A minibinder for a DUF1232 domain-containing protein: a walk through its variants

The target is a DUF1232 domain-containing protein from Alcanivorax, and the sequence below may be only one domain of it. DUF stands for "domain of unknown function."

Target sequence: MPVNPFRVEARRRAGRILRSATATRWLVQAVFNRSDRFKARLGDTFADLILLASLLRDWVTGRYRTVPWGTLLTITGALVYFLMPLDAIPDPIVALGLLDDIAVISRTLKLTRTDLDRYQQWRNVQGEAGGENNE

The binder is a minibinder of 93 residues.

Starting binder sequence: EPFDYRRVARRLLEKLEAGESFPDVFAEVRREVVRHPNREMGQAFKFELLDRVIDKLERNPNLSDEEVVKLGNEAFEKYLRFREAVREARAAQ

The two are predicted to dock like this:
Amino acid sequence: MPVNPFRVEARRRAGRILRSATATRWLVQAVFNRSDRFKARLGDTFADLILLASLLRDWVTGRYRTVPWGTLLTITGALVYFLMPLDAIPDPIVALGLLDDIAVISRTLKLTRTDLDRYQQWRNVQGEAGGENNE
Amino acid sequence: EPFDYRRVARRLLEKLEAGESFPDVFAEVRREVVRHPNREMGQAFKFELLDRVIDKLERNPNLSDEEVVKLGNEAFEKYLRFREAVREARAAQ
Repeated sequence: MPVNPFRVEARRRAGRILRSATATRWLVQAVFNRSDRFKARLGDTFADLILLASLLRDWVTGRYRTVPWGTLLTITGALVYFLMPLDAIPDPIVALGLLDDIAVISRTLKLTRTDLDRYQQWRNVQGEAGGENNE
Repeated sequence: EPFDYRRVARRLLEKLEAGESFPDVFAEVRREVVRHPNREMGQAFKFELLDRVIDKLERNPNLSDEEVVKLGNEAFEKYLRFREAVREARAAQ
């Protein structure tokens, strides 16, 4: 059962990113700026990607801070891995790359389910679905 | 003995940052780049760029959101140029 070396590389950088608010903001923006490119390709998994990025965004902006460090590392590592460019492998092979991305997102959701559920509950109490602030 | 994709990416990026032109620097690594799988080479280049972006963001904690996006987009443009050069080099084979 080979561990994807790119996944290992992404995880190592997650800690560096999280310790820099500027780098964390960059990562969040990079994911959201590319979200339209992934929407048609990821299907139901797209909502999961947005959930992970929304948690990290609310964390780095100070809105939601009650997240264990291990959960932040796992989410951030998955997002860095996700930034593997779908553009790097042109053409129809992209779909095969997306299957690996779906597995990464699914595993991340499984490992972080309790904390994500708490975050979603907090977000629902705010009265604004999707993480966009209305003040 | 696994091929060191990261070493090739580092060499190229170091020379670009030192002011050498992309065509000259790419010519130095062209043979190594085309002999190895495009996916692994592209991933190595992307992570080397990512490390440099993280380094810059760590050193500049007061950047605005717009400056942060610009820095990331510049790195992405270097990556796209590298991909195009590799694609063209492989097509010439």

All the structures and all the binding outcomes in this document are computational predictions, not experimental measurements.

The site lies mostly on target helices. It mixes nonpolar residues (F6, I17, W26, V80, L83) with basic ones (R13, R16, R25, R34), and a loop running from M84 to I89 forms one edge. In the starting model, binder helix 3 (positions 43 to 58) and helix 4 (positions 65 to 79) do most of the work. Binder acids D51, D55, E58 and D65 pair with target arginines, while L50, V53, I54, L57 and V68 supply nonpolar contacts. Binder R6, on helix 1, sits close to the target's R13, and both are positively charged.

Each variant below is compared with the parent, meaning the best-ranked design up to that point.

1. The first variant carried V53L/Y79F, and it ranked higher than the starting design, so it became the parent. Position 53 is on helix 3, where valine had packed against the target's W26; the longer leucine kept that contact. Position 79 is on helix 4, beside the target's loop. Y79 had touched P85 and A88, and F79 kept only P85. Losing the tyrosine hydroxyl may suit this nonpolar edge, but the two mutations were not separated.

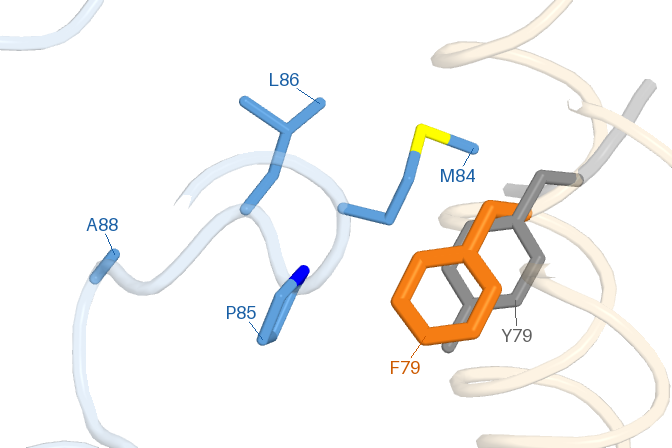
Y79F beside target residues M84, P85, L86 and A88, with the old side chain in gray, the new one in orange and the target in blue. Throughout, dashed lines are the polar contacts of just the one model drawn; the text counts only contacts that most of the models share.

2. Next came F76I/E77D, two neighbors on helix 4. Computed binding went down, and the parent was kept. F76 had packed on the target's M84, whereas I76 rested on R34 instead. Neither E77 nor D77 held a steady contact with the target. Isoleucine is smaller than phenylalanine and not aromatic, yet the contacts do not show whether that, or the shorter acid next door, lowered the ranking.

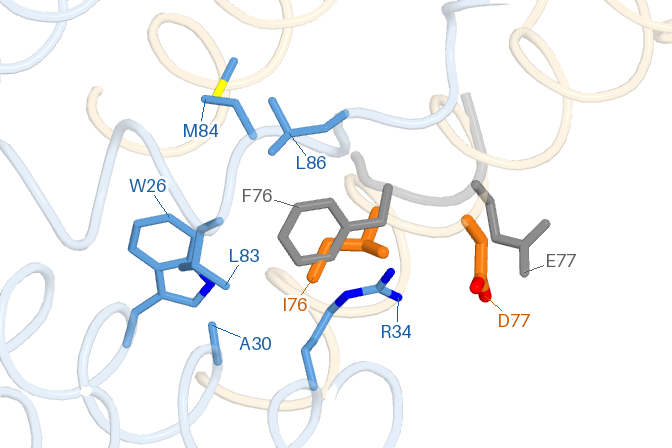
F76I and E77D near target residues W26, A30, R34, L83, M84 and L86.

3. In the R6Q/L80F variant, computed binding was essentially unchanged, so the parent stayed in place. R6 had been a positive charge near the target's R13; neutral Q6 removed that clash but made no lasting contact of its own. On helix 4, L80 had touched nothing steadily, while F80 packed on D87 and A88. Binder R39 also gained contact with the target's F6, and binder F76 with W26. These additions apparently brought no net benefit, and the contacts do not say why.

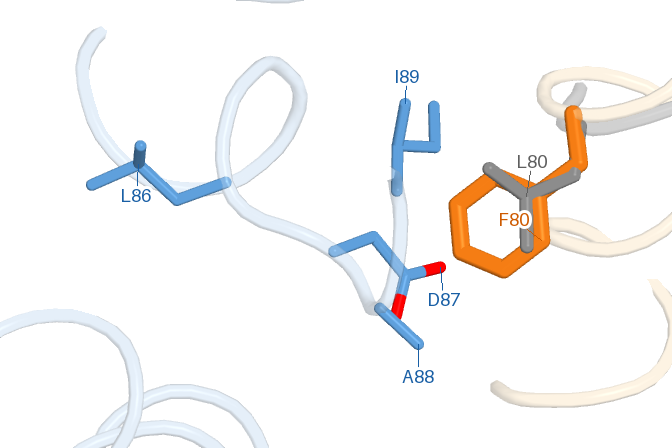
L80F beside target loop residues L86, D87, A88 and I89.

4. The variant with G42L/V69F/E74R was computed to be favorable and became the new parent. Position 69, on helix 4, faces the target's Q29 and N33. V69 had packed on Q29; F69 packed on N33, and its backbone hydrogen-bonded to Q29. The backbone of binder D65 gained a hydrogen bond to Q29 as well. Neither L42 nor R74 reached the target. Phenylalanine's larger surface probably helped at 69, though the three mutations were only tested together.

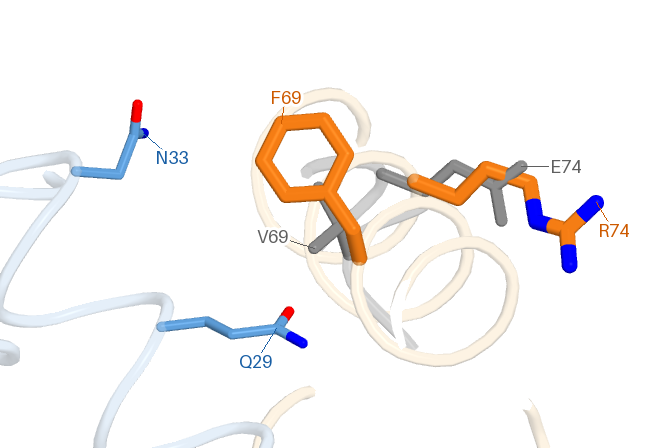
V69F and E74R near target residues Q29 and N33.

5. Three helix 3 positions changed in Q43D/D51V/I54M, and computed binding went down sharply; the parent was retained. In the parent, Q43 packed on the target's F6, D51 formed a salt bridge with R13, and I54 packed on R13, R16 and I17. The model could not place this variant reliably, so its new contacts cannot be read. One likely contributor is D51V, since valine has no charge to offer R13, but no single mutation can be blamed.

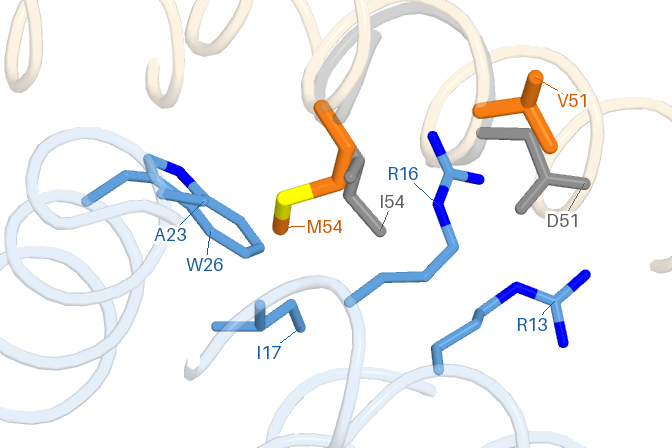
I54M and D51V, laid onto the earlier pose, near target residues R13, R16, I17, A23 and W26.

6. With I54E/L63V/F69W, the variant ranked far lower than the parent, which was kept. I54 had packed on R13, R16 and I17. L63, in the loop between helices 3 and 4, had used its backbone to hydrogen-bond R25, and F69 had packed on N33. Again the prediction gave no trustworthy placement. A glutamate at 54 could attract the arginines, but its charge is a poor match for nonpolar I17, which may be part of the problem.

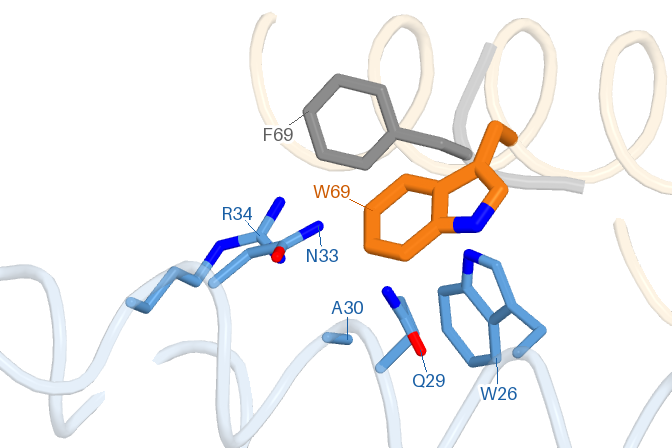
F69W near target residues W26, Q29, A30, N33 and R34.

7. The R6E/L53Y/L57I variant was computed to be unfavorable, and the parent remained. L57 had packed on T22, A23 and W26, with a backbone hydrogen bond to T22; I57 made only slight contact with S20 and A23. Y53 still packed on W26, and E6 had no steady partner. The binder also shifted. Binder E40, L42 and K46 gained contacts with F6, L86 and the backbone of Y81, while L50, L63 and D65 lost theirs with R13, R25 and Q29. The weakened packing at 57 plausibly cost more than the shift returned.

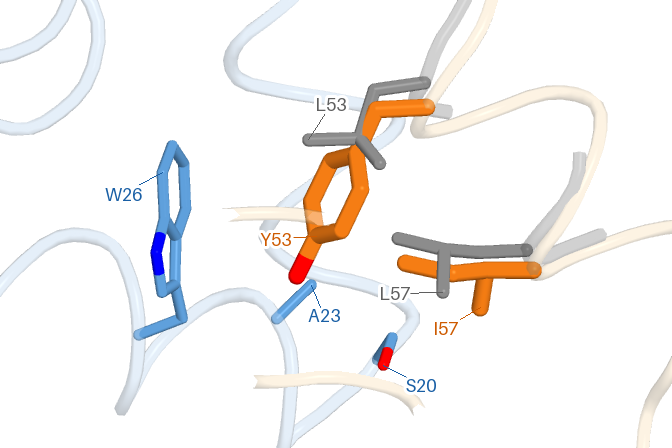
L57I and L53Y near target residues S20, A23 and W26, with the old binder laid onto the new pose.

8. The variant with F47E/F76I ranked higher and became the parent. F47, on helix 3, had packed on F6, E9, R13 and M84, while E47 kept only R13, an oppositely charged neighbor. F76 had touched R34 and D87; I76 packed on W26, R34, L83 and M84. Binder L42 and Q43 gained L86, and L50 gained V80, although D65, V68 and F69 each lost a contact. The more nonpolar surroundings of I76 may account for the gain. F76I had ranked lower alongside E77D, so its value seems to depend on context.

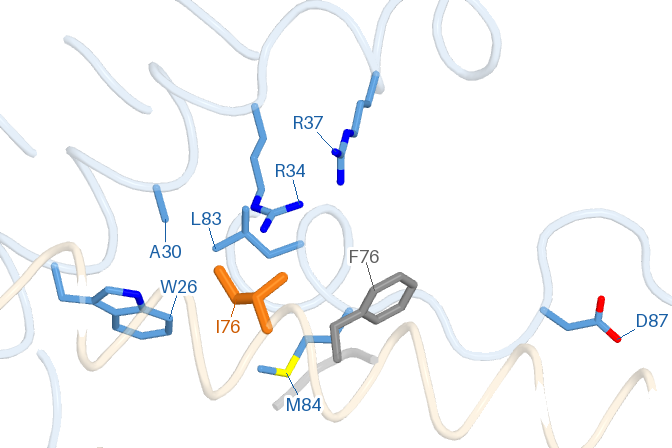
F76I near target residues W26, A30, R34, R37, L83, M84 and D87.

9. R6M/I54M/V68P followed, and computed binding fell steeply, leaving the parent unchanged. R6 had been the like charge near R13, I54 had packed on R13, R16 and I17, and V68, on helix 4, had packed on W26. No dependable pose emerged for the variant. Proline usually disrupts the middle of a helix, so V68P is a reasonable suspect, though I54M was again present and the effects cannot be divided.

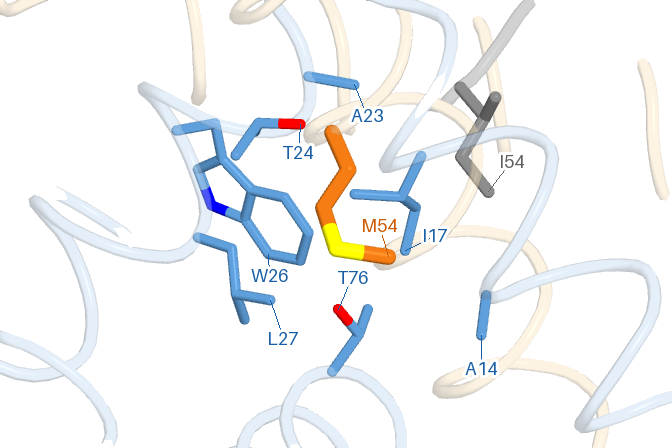
I54M, laid onto the earlier pose, near target residues A14, I17, A23, T24, W26, L27 and T76.

10. The L42N/E58Q/N60D variant ranked lower, so the parent was kept. At position 42, leucine's packing on L86 gave way to a hydrogen bond from N42 to D87. E58 had formed a salt bridge with R16; Q58 only grazed S20. In the loop, N60 had lightly touched T22, and D60 touched nothing steadily. Binder R83 gained contact with D87. Replacing a charged glutamate with neutral glutamine probably weakened the hold on R16, but all three mutations may have mattered.

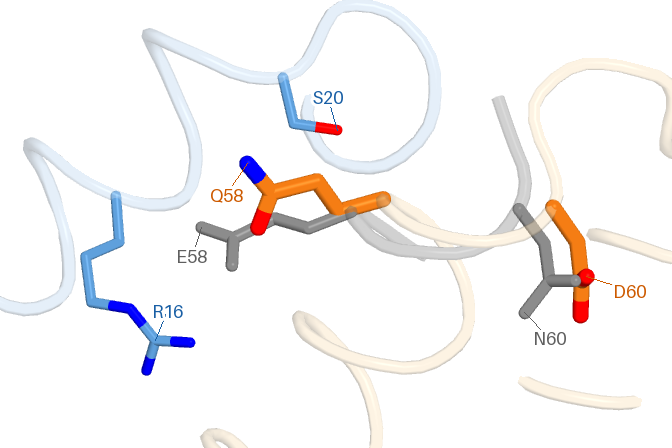
E58Q and N60D near target residues R16 and S20.

11. For F3V/K56D, computed binding went down and the parent stayed. Position 3 is in a loop near the binder's start and position 56 is on helix 3. Neither touched the target steadily before or after. The one recorded loss was elsewhere, a hydrogen bond from binder D65 to Q29. The contacts do not explain the result; an effect on the binder's own fold is possible but not shown.

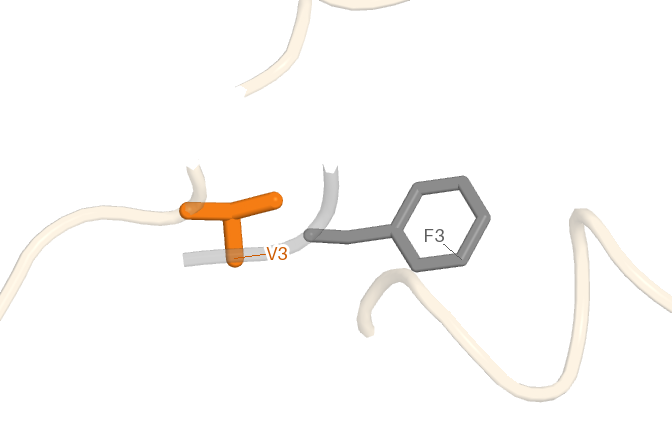
F3V, with no target residue close enough to be drawn.

12. G72V/F79Q, both on helix 4, made the variant rank far lower, and the parent was retained. G72 had only brushed W26, while F79 had packed on M84, P85 and L86. The variant's placement was too uncertain to interpret. Glutamine is polar and would be expected to suit that nonpolar loop edge less well than phenylalanine, though G72V may also have contributed.

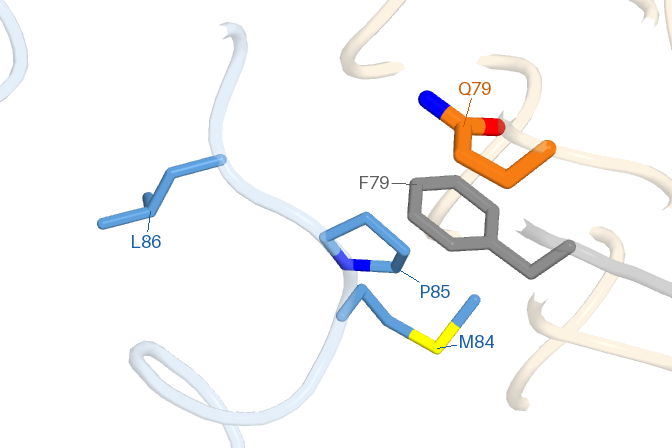
F79Q near target residues M84, P85 and L86.

13. The L53V/G72V/L80E variant was computed to be strongly unfavorable, and the parent held. V53 lost leucine's contact with W26, while V72 gained one with the same residue. E80 formed new salt bridges with R34 and R37. Elsewhere, binder L57 lost T22, the backbone of L63 lost R25, and D65 lost Q29. Well-matched charges at 80 evidently did not make up for the rest; valine's shorter side chain at 53 may be one reason.

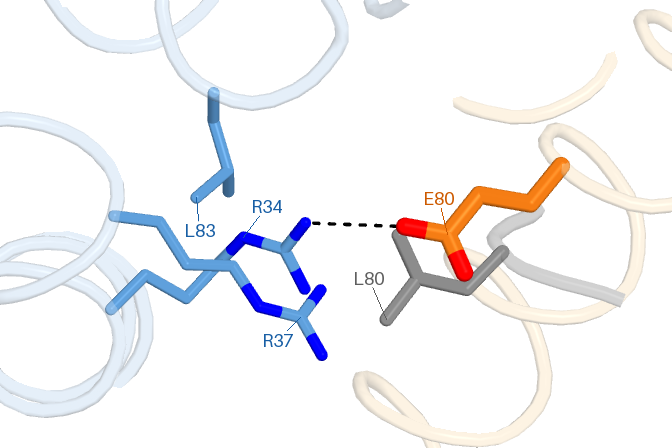
L80E near target residues R34, R37 and L83.

14. In L53I/F69T, computed binding dropped by a large margin, so the parent was unchanged. I53 still packed on W26. T69 exchanged phenylalanine's packing on N33 for a hydrogen bond to Q29. Nearby on helix 4, N73 lost its hydrogen bond to R34, and I76 lost W26 and M84. Threonine is much smaller than phenylalanine, and the lost surface at 69 probably hurt, although L53I was not tested alone.

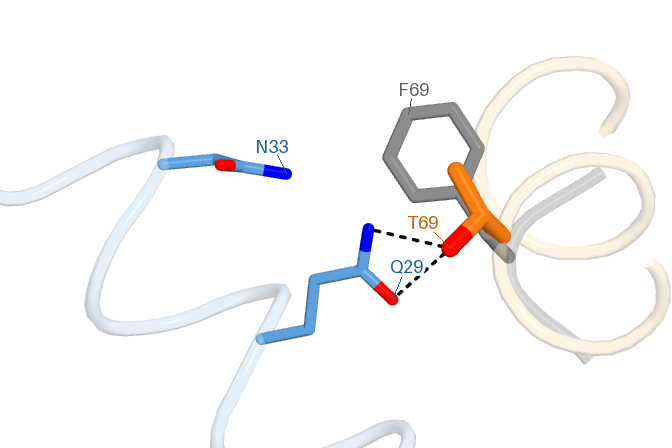
F69T near target residues Q29 and N33.

15. The variant carrying E77K/F79Y ranked lower than the parent, which was kept. E77 had formed a salt bridge with R34, and K77 had no steady partner. F79 had packed on M84, P85 and L86, whereas Y79 only skimmed D87. The backbones of binder L57 and D65 gained hydrogen bonds to T22 and Q29, but L42 and Q43 lost L86, and D51 lost R16. Lysine puts a positive charge near the positive R34, a likely part of the decline.

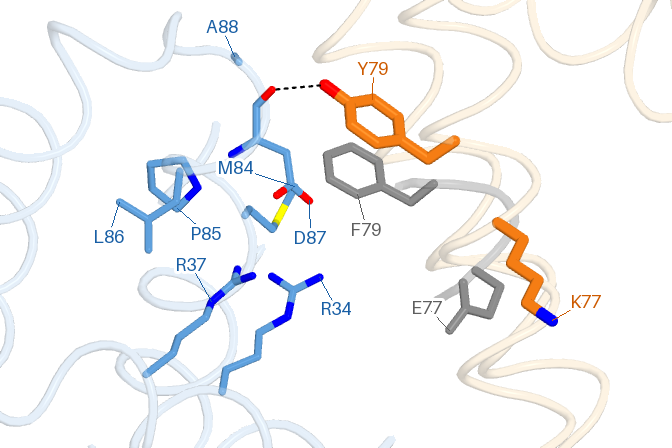
F79Y and E77K near target residues R34, R37, M84, P85, L86, D87 and A88.

16. With I54W/I76Q/F79Y, the variant ranked far lower, and the parent was not replaced. The model put the binder in a different pose. W54 packed on G15, R19 and L73 instead of R13, R16 and I17. Q76 left W26, R34, L83 and M84 for P68 and W69, with a side-chain hydrogen bond to the backbone of W69, and Y79 also packed on W69. Tryptophan is much bulkier than isoleucine and may not fit the original site at 54, but the three mutations cannot be separated.

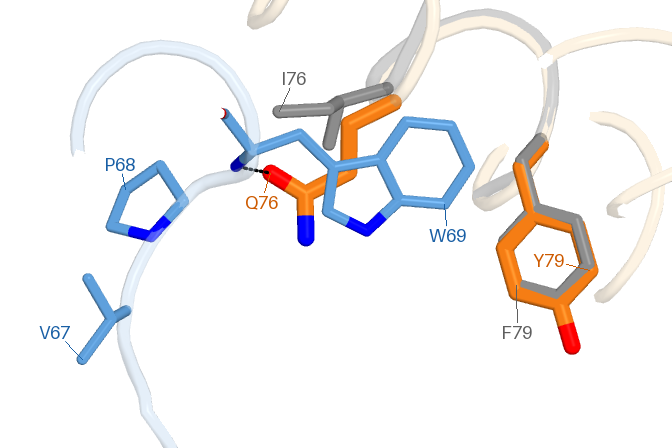
I76Q and F79Y near target residues V67, P68 and W69, with the old binder laid onto the new pose.

The best design overall was therefore the F47E/F76I variant, which also carries V53L/Y79F and G42L/V69F/E74R. It ranked far higher than the starting design, and its interface was predicted with confidence.

Final binder sequence: EPFDYRRVARRLLEKLEAGESFPDVFAEVRREVVRHPNREMLQAFKEELLDRLIDKLERNPNLSDEEVFKLGNRAIEKFLRFREAVREARAAQ

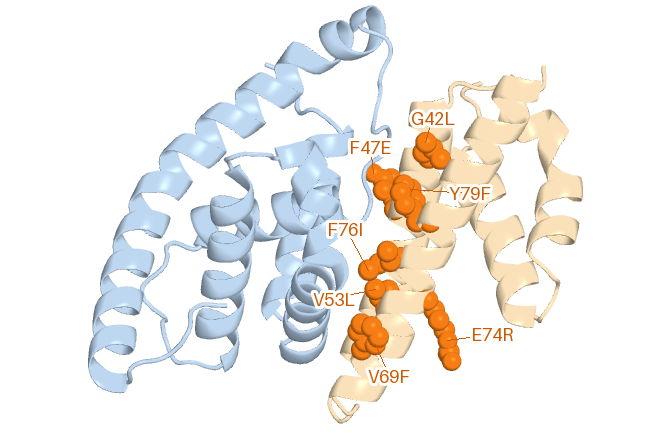
The whole final complex, with the target in pale blue, the binder in pale orange and the side chains that differ from the start as orange spheres.

What this target wants from a binder, as far as the predictions show, is a nonpolar core ringed by acids. On helix 3, they favor leucine at 53 and 57, against W26 and its neighbors, and isoleucine at 54, against R13, R16 and I17. Methionine, glutamate and tryptophan at 54 all appeared in variants that ranked far lower, though always with other mutations. On helix 4, phenylalanine is favored at 69, near N33, and at 79, against M84, P85 and L86. Threonine or tryptophan at 69, and glutamine or a return to tyrosine at 79, came with declines.

Isoleucine at 76 is favored in the final setting, where it reaches W26, L83 and M84, but its mixed record makes it a conditional choice. Leucine at 42 touches L86 in the final model, and asparagine there accompanied a lower ranking.

The arginines call for acids: D51 for R13 and R16, D55 and E58 for R16, D65 for R25, and E77 for R34. Neutral replacements at 51 and 58, and lysine at 77, all came in variants that fell; D55 and D65 were never changed. Charge matching alone is not enough, as L80E showed. Positive side chains can still serve at the loop, where K46 and R83 hydrogen-bond to the backbones of M84 and P85.

The predictions advise against proline at 68 and valine at 72, with the caution that each was tested only in company. Position 6 remains open: R6 sits near R13, yet replacing it brought no clear gain. The decline with F3V/K56D is a reminder that residues without target contacts may matter too.